User: The target is a FAS1-like dehydratase domain-containing protein.

Target sequence: MPLDPAVIGTELPPSTLTVDAGRLRFLAKAIGETNPVFTDDAAAKAAGHQSLPVPPTFLFSIELEQPDPFAWMARLGVDLRTVLHGEQRFDYHSVAHAGDTLTARPRIVDIYSKKGGALEFVVKQTDVTRADGTAVAELTSVIVIRNPGAAA

Starting minibinder: GSDIEIDVTESEAPGGSARLVHVHARRPDLDRERSVTLVFPRSPEAFFQQFASARLPLNPPETIRIFSADLDEEEQAEALREAIAFLREKLA

This is the structural model for those sequences.
Amino acid sequence: MPLDPAVIGTELPPSTLTVDAGRLRFLAKAIGETNPVFTDDAAAKAAGHQSLPVPPTFLFSIELEQPDPFAWMARLGVDLRTVLHGEQRFDYHSVAHAGDTLTARPRIVDIYSKKGGALEFVVKQTDVTRADGTAVAELTSVIVIRNPGAAA
Amino acid sequence: GSDIEIDVTESEAPGGSARLVHVHARRPDLDRERSVTLVFPRSPEAFFQQFASARLPLNPPETIRIFSADLDEEEQAEALREAIAFLREKLA
Repeated sequence: MPLDPAVIGTELPPSTLTVDAGRLRFLAKAIGETNPVFTDDAAAKAAGHQSLPVPPTFLFSIELEQPDPFAWMARLGVDLRTVLHGEQRFDYHSVAHAGDTLTARPRIVDIYSKKGGALEFVVKQTDVTRADGTAVAELTSVIVIRNPGAAA
Repeated sequence: GSDIEIDVTESEAPGGSARLVHVHARRPDLDRERSVTLVFPRSPEAFFQQFASARLPLNPPETIRIFSADLDEEEQAEALREAIAFLREKLA
């Protein structure tokens, strides 16, 4: 069944994370990041940061603080087995740092189809702000749903 | 007149897992600049690896786009043209 356009504008539950310097260092090690600005306080300060800067792609992980971060797709009637990876976009406005409390606020901003409904697209935008409301980034996820019985 | 300088460079993600296209625009008369990084993974598995390997400039504003692995050369070229047009608009 096609997704209902009335879900456009639906706000999903927000997630909050206080950025821990140890978590940033652990992530840098896990992903093979070698730039000392992300792990060494003296290098970060020499580069003009009050504390360790948060890489923008780390911001994707804030939503994973939910107990079931993919429940919203099931509520829309989406079978996760039909989901393809679409596009992921980061629009980065200001640098977050260790010690910041960040809130991620996702919403569904668009739904459309292609190939006669064989592919459906859900666009989710997540606004990330500091505790004082300052914008850090917008994250945009394009999720692709395959409907193999539909006309091409 | 006012000139917008566009610099396009390419690189590879570690292990050749993605083509990276870095688009940097400057408007020297206003001391303004802005960047877009386009990431074209070579496989669906490589898509999520780019979250870790997309080296980020720490001077916002910045736009990073990680695409699906199924874009062909013409679609990648269109994404580049769109990034350049976007940067010209933002710096106009």

Model: All structures and outcomes here come from computational prediction and may not reflect real binding.

User: For the first trial, is L58V+S68L predicted to bind more strongly or more weakly than the starting baseline?

Model: More weakly. Both swaps lie in binder loops. Leu58 rests against the target's Phe38 and Pro53, which the shorter valine apparently cannot reach. Leu68 extends serine's contact with target Gly86 to Leu84 and His85 and adds a backbone hydrogen bond, but the pair still falls short.

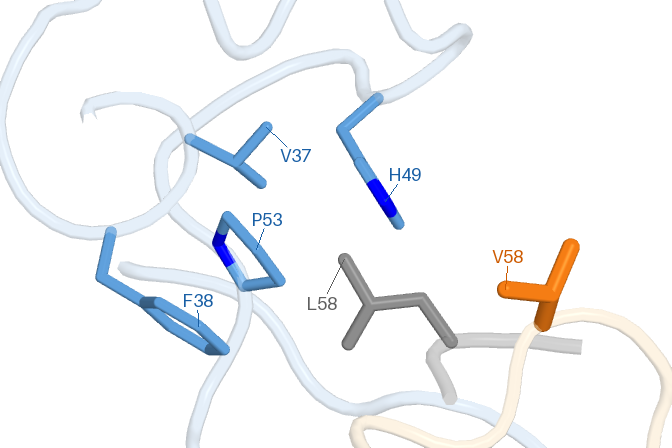
L58V near target Phe38 and Pro53, with the old side chain gray, the new one orange and target residues blue. Each close-up shows one of several predicted models, with close polar atoms joined by dashes; some don't hold up in repeat predictions, and the text doesn't count them.

User: Would you expect F48M+L56V+P60A to destabilise the complex?

Model: Yes, it is likely destabilised. In the binder's first helix, Met48 loses phenylalanine's contact with target His85. In the following loop, Val56 finds target Phe38 and Val95, but Leu58 slips off its patch and Ala60 gives up proline's seat against target Tyr92 through Val95. The loop may need proline's rigid ring.

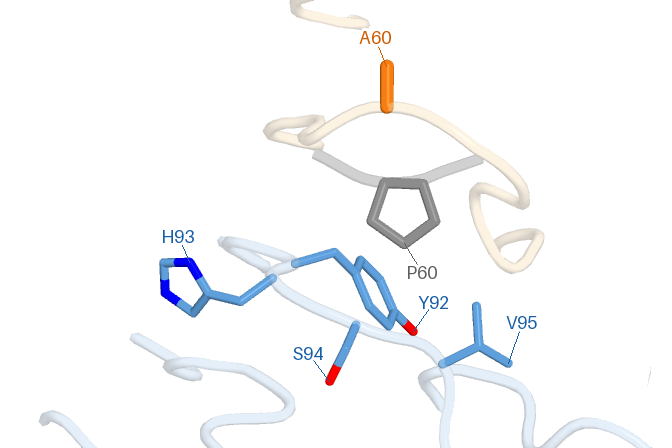
P60A beside target Tyr92, His93, Ser94 and Val95.

User: Is complex formation predicted to be favoured or disfavoured by F48Q+I64N?

Model: Neither; it looks about unchanged. Gln48 leaves target His85. Asn64, in the binder's fourth strand, keeps the backbone hydrogen bond to target Phe90 but loses isoleucine's nonpolar packing there. Binder Ala52 and Leu58 also lose contacts while Leu56 and Pro57 gain some, possibly compensating. The baseline stays.

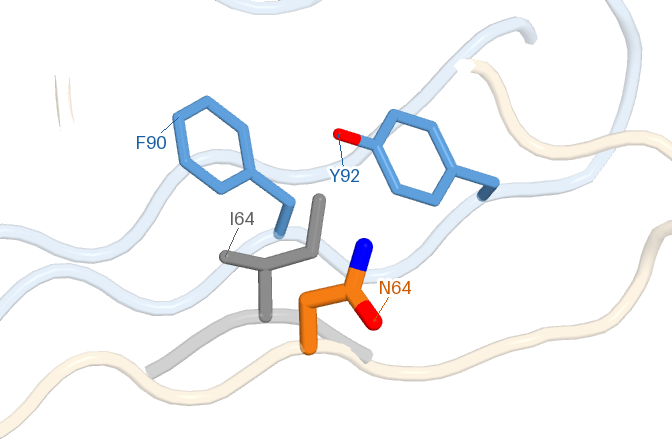
I64N beside target Phe90 and Tyr92.

User: Should F47V+L58M+F67Y be a stronger or weaker binder than the baseline?

Model: Much weaker, by prediction. Binder Phe47, in the first helix, covers target His85, Gly86 and Glu87; the small valine loses them, and neighbouring Phe48 lets go too. Met58 shifts to target Pro56 and Tyr92, while loop residue Tyr67 touches target Glu87 as phenylalanine did. Losing the helix's aromatic cover is one plausible cause.

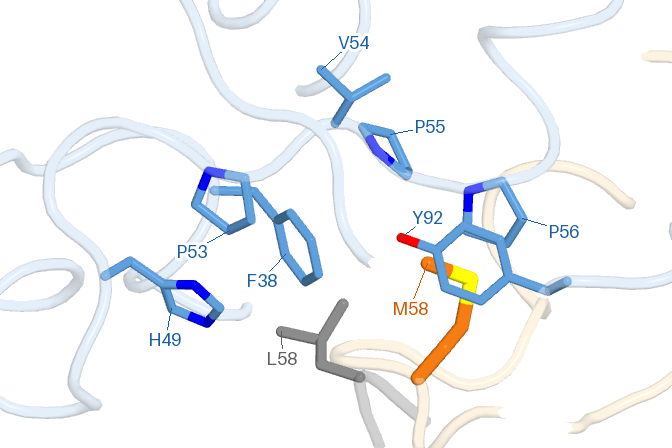
L58M among target Phe38, Pro53, Pro56 and Tyr92.

User: Would you expect F48L+S68P to destabilise the complex?

Model: No, stability likely stays the same, and the baseline stands. Pro68 meets target Gly86 as serine did, and Leu48 drops the contact with target His85. Together with the glutamine variant, this suggests the binder can spare the ring at 48.

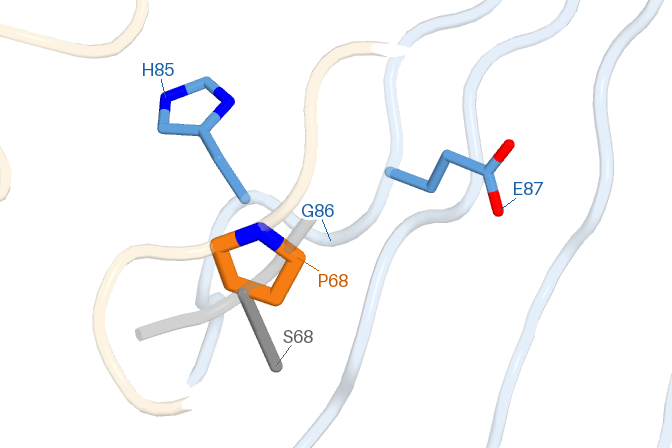
S68P beside target His85, Gly86 and Glu87.

User: Do the predictions favour or disfavour complex formation with P61D+F67Y?

Model: They strongly disfavour it. Binder loop residue Pro61 only grazes target Tyr92, and aspartate makes no lasting contact. Tyr67 stays against target Glu87, but binder Arg65 loses its salt bridge to that glutamate, Pro60 leaves target Tyr92 and Phe48 leaves His85. Both tyrosine-67 variants fare very poorly, though neither isolates that swap.

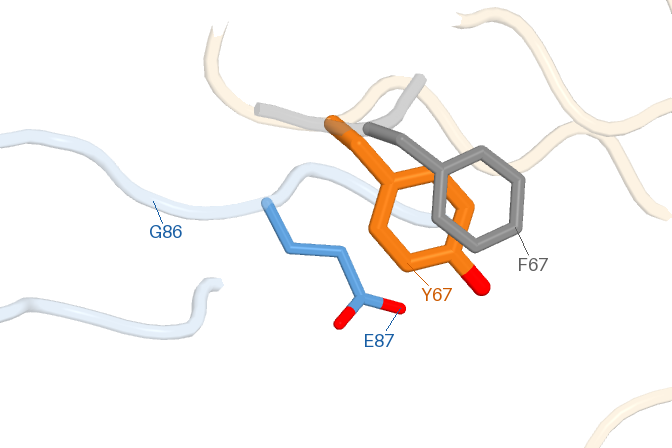
F67Y beside target Gly86 and Glu87.

User: Is F47Y+I66M a stronger or weaker predicted binder than the baseline?

Model: Weaker. Tyr47 hydrogen-bonds to target His85 but no longer covers Gly86 and Glu87, and binder Phe48 loses His85. Met66, in the fourth strand, retains isoleucine's backbone bond to target Gln88. The added hydroxyl may pull the ring off the flat surface around the glycine.

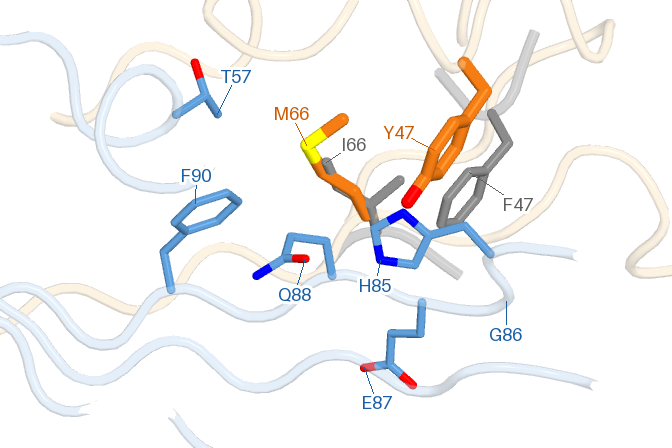
F47Y and I66M along target His85, Gly86, Glu87 and Gln88.

User: Would you expect L58Y+P60G+I64H to destabilise the complex?

Model: Yes, that is the likely effect. Neither Tyr58 nor Gly60 holds onto the target, so the binder loop gives up both the Phe38 patch and the Tyr92 to Val95 stretch. His64 keeps its hold on target Phe90 and adds Tyr92. Flexible glycine replacing proline may loosen the whole loop.

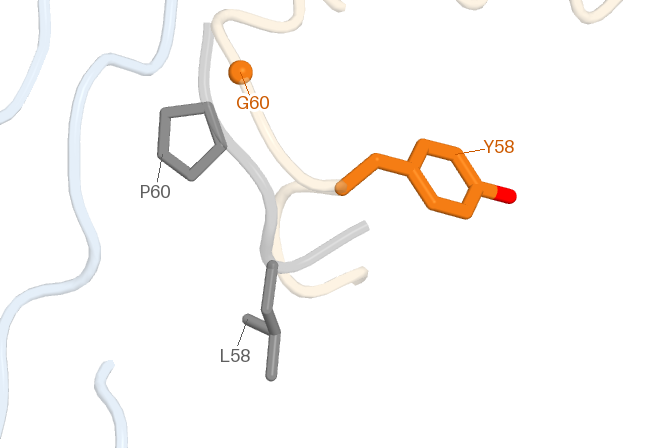
L58Y and P60G, with the old binder overlaid on the new pose and no target residue near enough to draw.

User: Is complex formation expected to be favoured or disfavoured by P60A+T63V?

Model: Disfavoured. Ala60 merely brushes target Tyr92, where proline fitted closely. In the fourth strand, Val63 has threonine's shape and touches target Arg89 and Asp91, but lacks the hydroxyl that hydrogen-bonds to Asp91. Either loss could contribute.

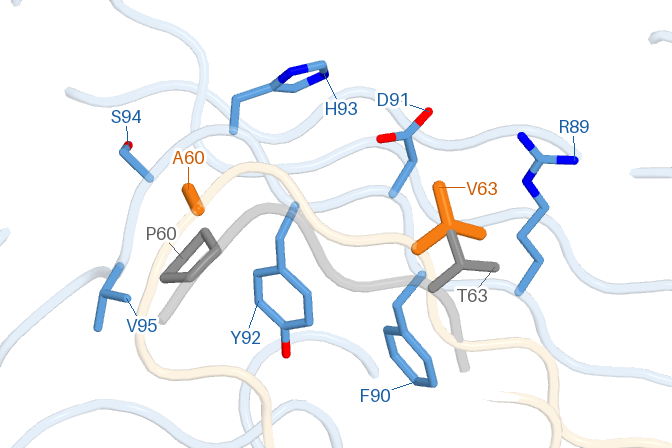
P60A and T63V along target Arg89 through Val95.

User: Does L58I+P61M+I66L come out stronger or weaker than the baseline?

Model: Far weaker in predicted binding. Ile58 adds target Pro55 and Val95 to leucine's contacts, Met61 makes no lasting contact, and Leu66 keeps the backbone bond to target Gln88. However, binder Phe48, Phe51 and Ala52 lose links to target His85, Thr57 and Ile31, respectively. The swaps may unsettle the first helix indirectly.

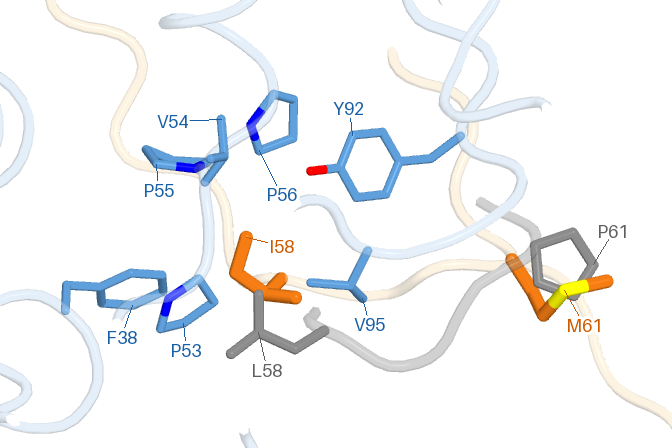
L58I and P61M near target Phe38, Pro53, Tyr92 and Val95.

User: Would you expect P60K+I64L to destabilise the complex?

Model: Yes, it is probably less stable. Leu64 preserves both the packing and the backbone bond with target Phe90, while the long, charged Lys60 loses all of proline's contacts. Binder Leu56 picks up target Tyr92, but the loss at 60 seems the likelier influence.

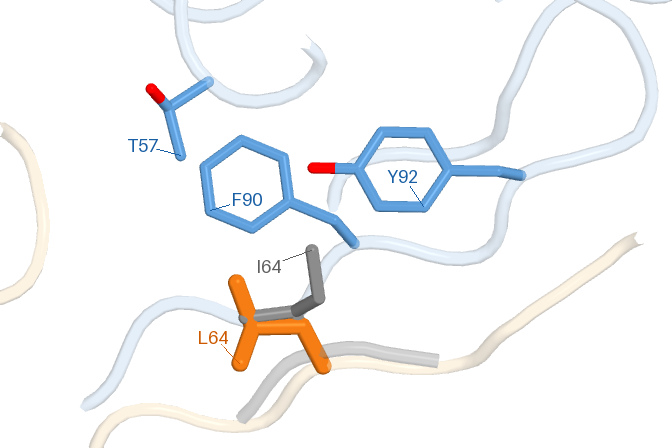
I64L near target Thr57, Phe90 and Tyr92.

User: Is complex formation favoured or disfavoured by P60A+E62F+T63F?

Model: It is predicted to be disfavoured. Here Ala60 retains most of proline's contacts. In the fourth strand, Phe62 keeps glutamate's backbone bond to target Tyr92 and leans against that residue. Phe63 spreads over target Arg89 through Asp91 but cannot make threonine's hydrogen bond. Extra aromatic surface apparently does not repay what is lost.

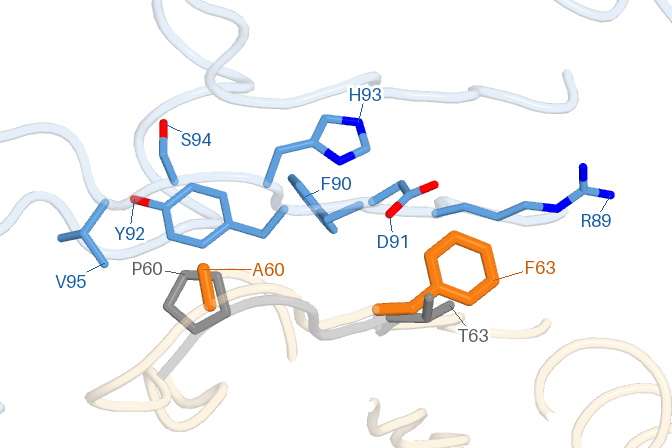
P60A and T63F along target Arg89 through Val95.

User: Is A54V+L58Y+I66V expected to be a stronger or weaker binder than the baseline?

Model: Neither, about on par, so the baseline remains. Loop residue Val54 loses alanine's faint touch on target Thr57, and Val66 keeps the Gln88 backbone bond. With Pro60 present, Tyr58 now holds target Phe38 and Pro53 and reaches His49, Pro56 and Val95. The patch can evidently fit a ring.

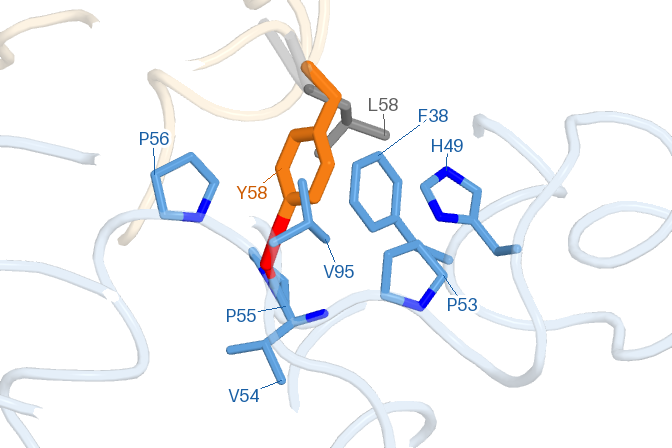
L58Y among target Phe38, His49, Pro53, Pro56 and Val95.

User: Would you expect F48N+F51P+A52V to destabilise the complex?

Model: Yes, it is likely destabilised. All three lie in the first helix. Binder Phe51 nestles against target Phe60 and Gln88, with a backbone hydrogen bond to Thr57; proline trades these for Glu33. Val52 moves from target Ile31 to Pro56, and Asn48 only skims Ile31 and His85. Proline may distort the helix as well as underfill the site.

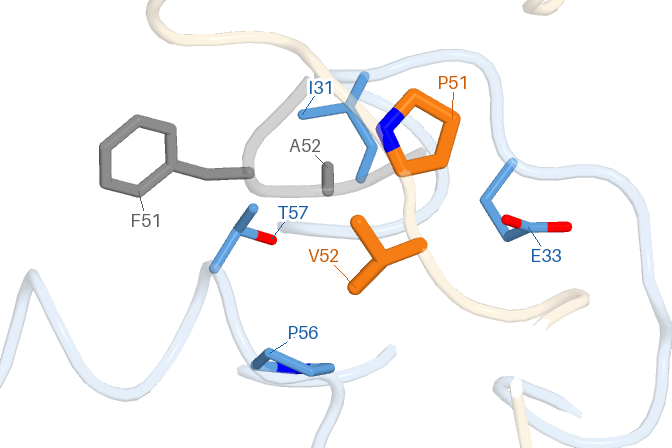
F51P and A52V near target Ile31, Glu33, Pro56 and Thr57, with the old binder overlaid on the new pose.

User: Is complex formation predicted to be favoured or disfavoured by F51L+E62A?

Model: Favoured, and this becomes the baseline. Leu51 keeps phenylalanine's contacts and also reaches target Phe90, although binder Ala52 leaves target Ile31. Ala62 retains the backbone bond to target Tyr92. Leucine may fit this largely nonpolar site better, and removing glutamate may ease repulsion near target Asp91, but their contributions cannot be separated.

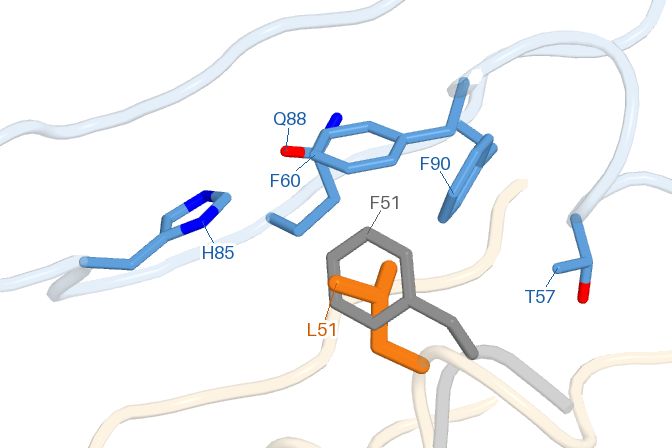
F51L among target Thr57, Phe60, Gln88 and Phe90.

User: Is A52L+S53G+F67L a stronger or weaker predicted binder than that baseline?

Model: Stronger, so these swaps carry forward too. Ala52 has a backbone bond to target Thr57 in the baseline; Leu52 instead lies against target Phe60. Gly53, just past the helix, grazes target Ile31 and Thr57 as serine did, and Leu67 stays on target Glu87. Binder Arg55 gains a hydrogen bond to the backbone of target Gly32. Better nonpolar filling and a resettled loop may both help.

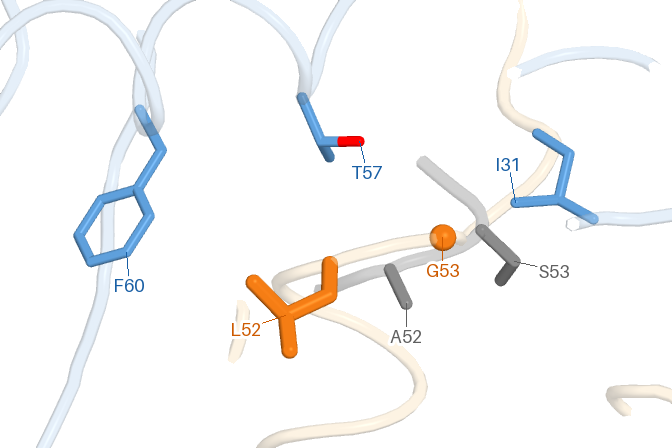
A52L and S53G near target Ile31, Thr57 and Phe60.

User: Would you expect F47L+P60E+R65H to destabilise the complex?

Model: Yes, likely by a large margin. Leu47 keeps target His85 and Gly86 but misses Glu87, and Glu60 loses proline's contacts. In the fourth strand, His65 removes arginine's positive charge beside target Arg89 but reduces the Glu87 salt bridge to a hydrogen bond. Binder Leu52 also leaves target Phe60, so several anchors appear to loosen together.

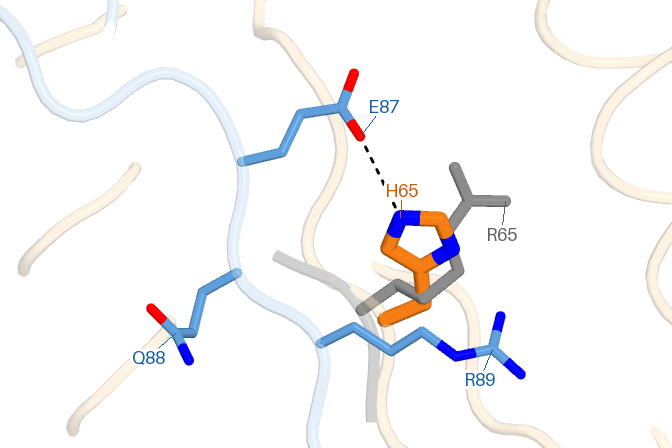
R65H beside target Glu87, Gln88 and Arg89.

User: Do the predictions favour or disfavour complex formation with T63Y+I66Q?

Model: They disfavour it heavily. Tyr63 touches target Phe90 and Asp91 but loses threonine's hydrogen bond and its contact with Arg89. Gln66 keeps the backbone bond to target Gln88, while binder Phe48, Leu52 and Arg55 all lose contacts. A bulky ring and a polar replacement for isoleucine may shift how the strand and helix sit.

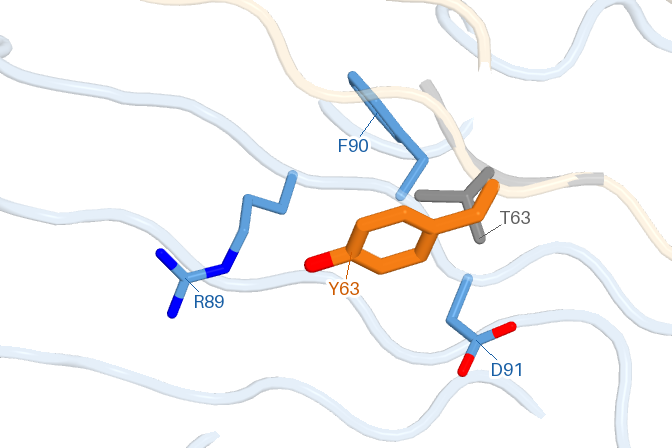
T63Y beside target Arg89, Phe90 and Asp91.

User: Which design is best overall?

Model: The one carrying F51L+A52L+S53G+E62A+F67L, which has a confidently modelled interface and is predicted to bind far better than the start.

Final sequence: GSDIEIDVTESEAPGGSARLVHVHARRPDLDRERSVTLVFPRSPEAFFQQLLGARLPLNPPATIRILSADLDEEEQAEALREAIAFLREKLA

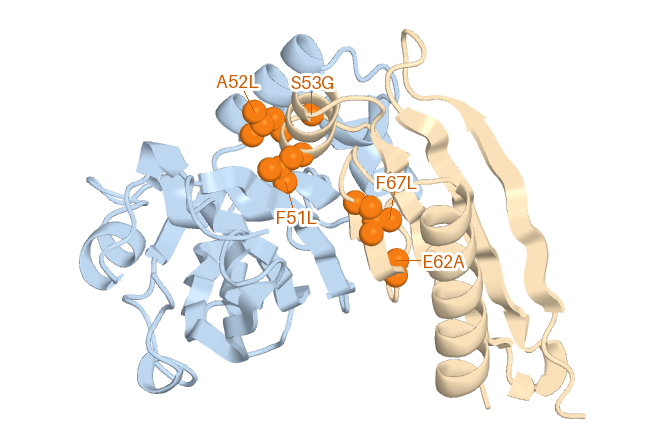
The whole final complex, with the target pale blue, the binder pale orange and side chains that differ from the start as orange spheres.

User: What does this target want from a binder?

Model: The predictions favour a strand paired with the target's own, with binder positions 62, 64, 66 and 68 making backbone bonds to target Tyr92, Phe90, Gln88 and Gly86. Along it, they favour Thr63's small hydroxyl side chain for target Asp91 and Arg65's positive charge for target Glu87. Alanine suffices at 62.

In the binder's helix, they favour phenylalanine at 47 over target His85 through Glu87, and leucines at 51 and 52 against target Phe60. In the loop, they favour Arg55 reaching target Gly32, a sizeable hydrophobic residue at 58 for target Phe38 and Pro53, and proline at 60 against target Tyr92 through Val95. Binder positions 48, 64 and 68 appear more forgiving.

They argue against replacing binder Phe47, Pro60, Pro61 or Thr63, and against proline at 51 or tyrosine at 67. Every variant with such a swap is predicted to bind more weakly, though each carries other swaps too.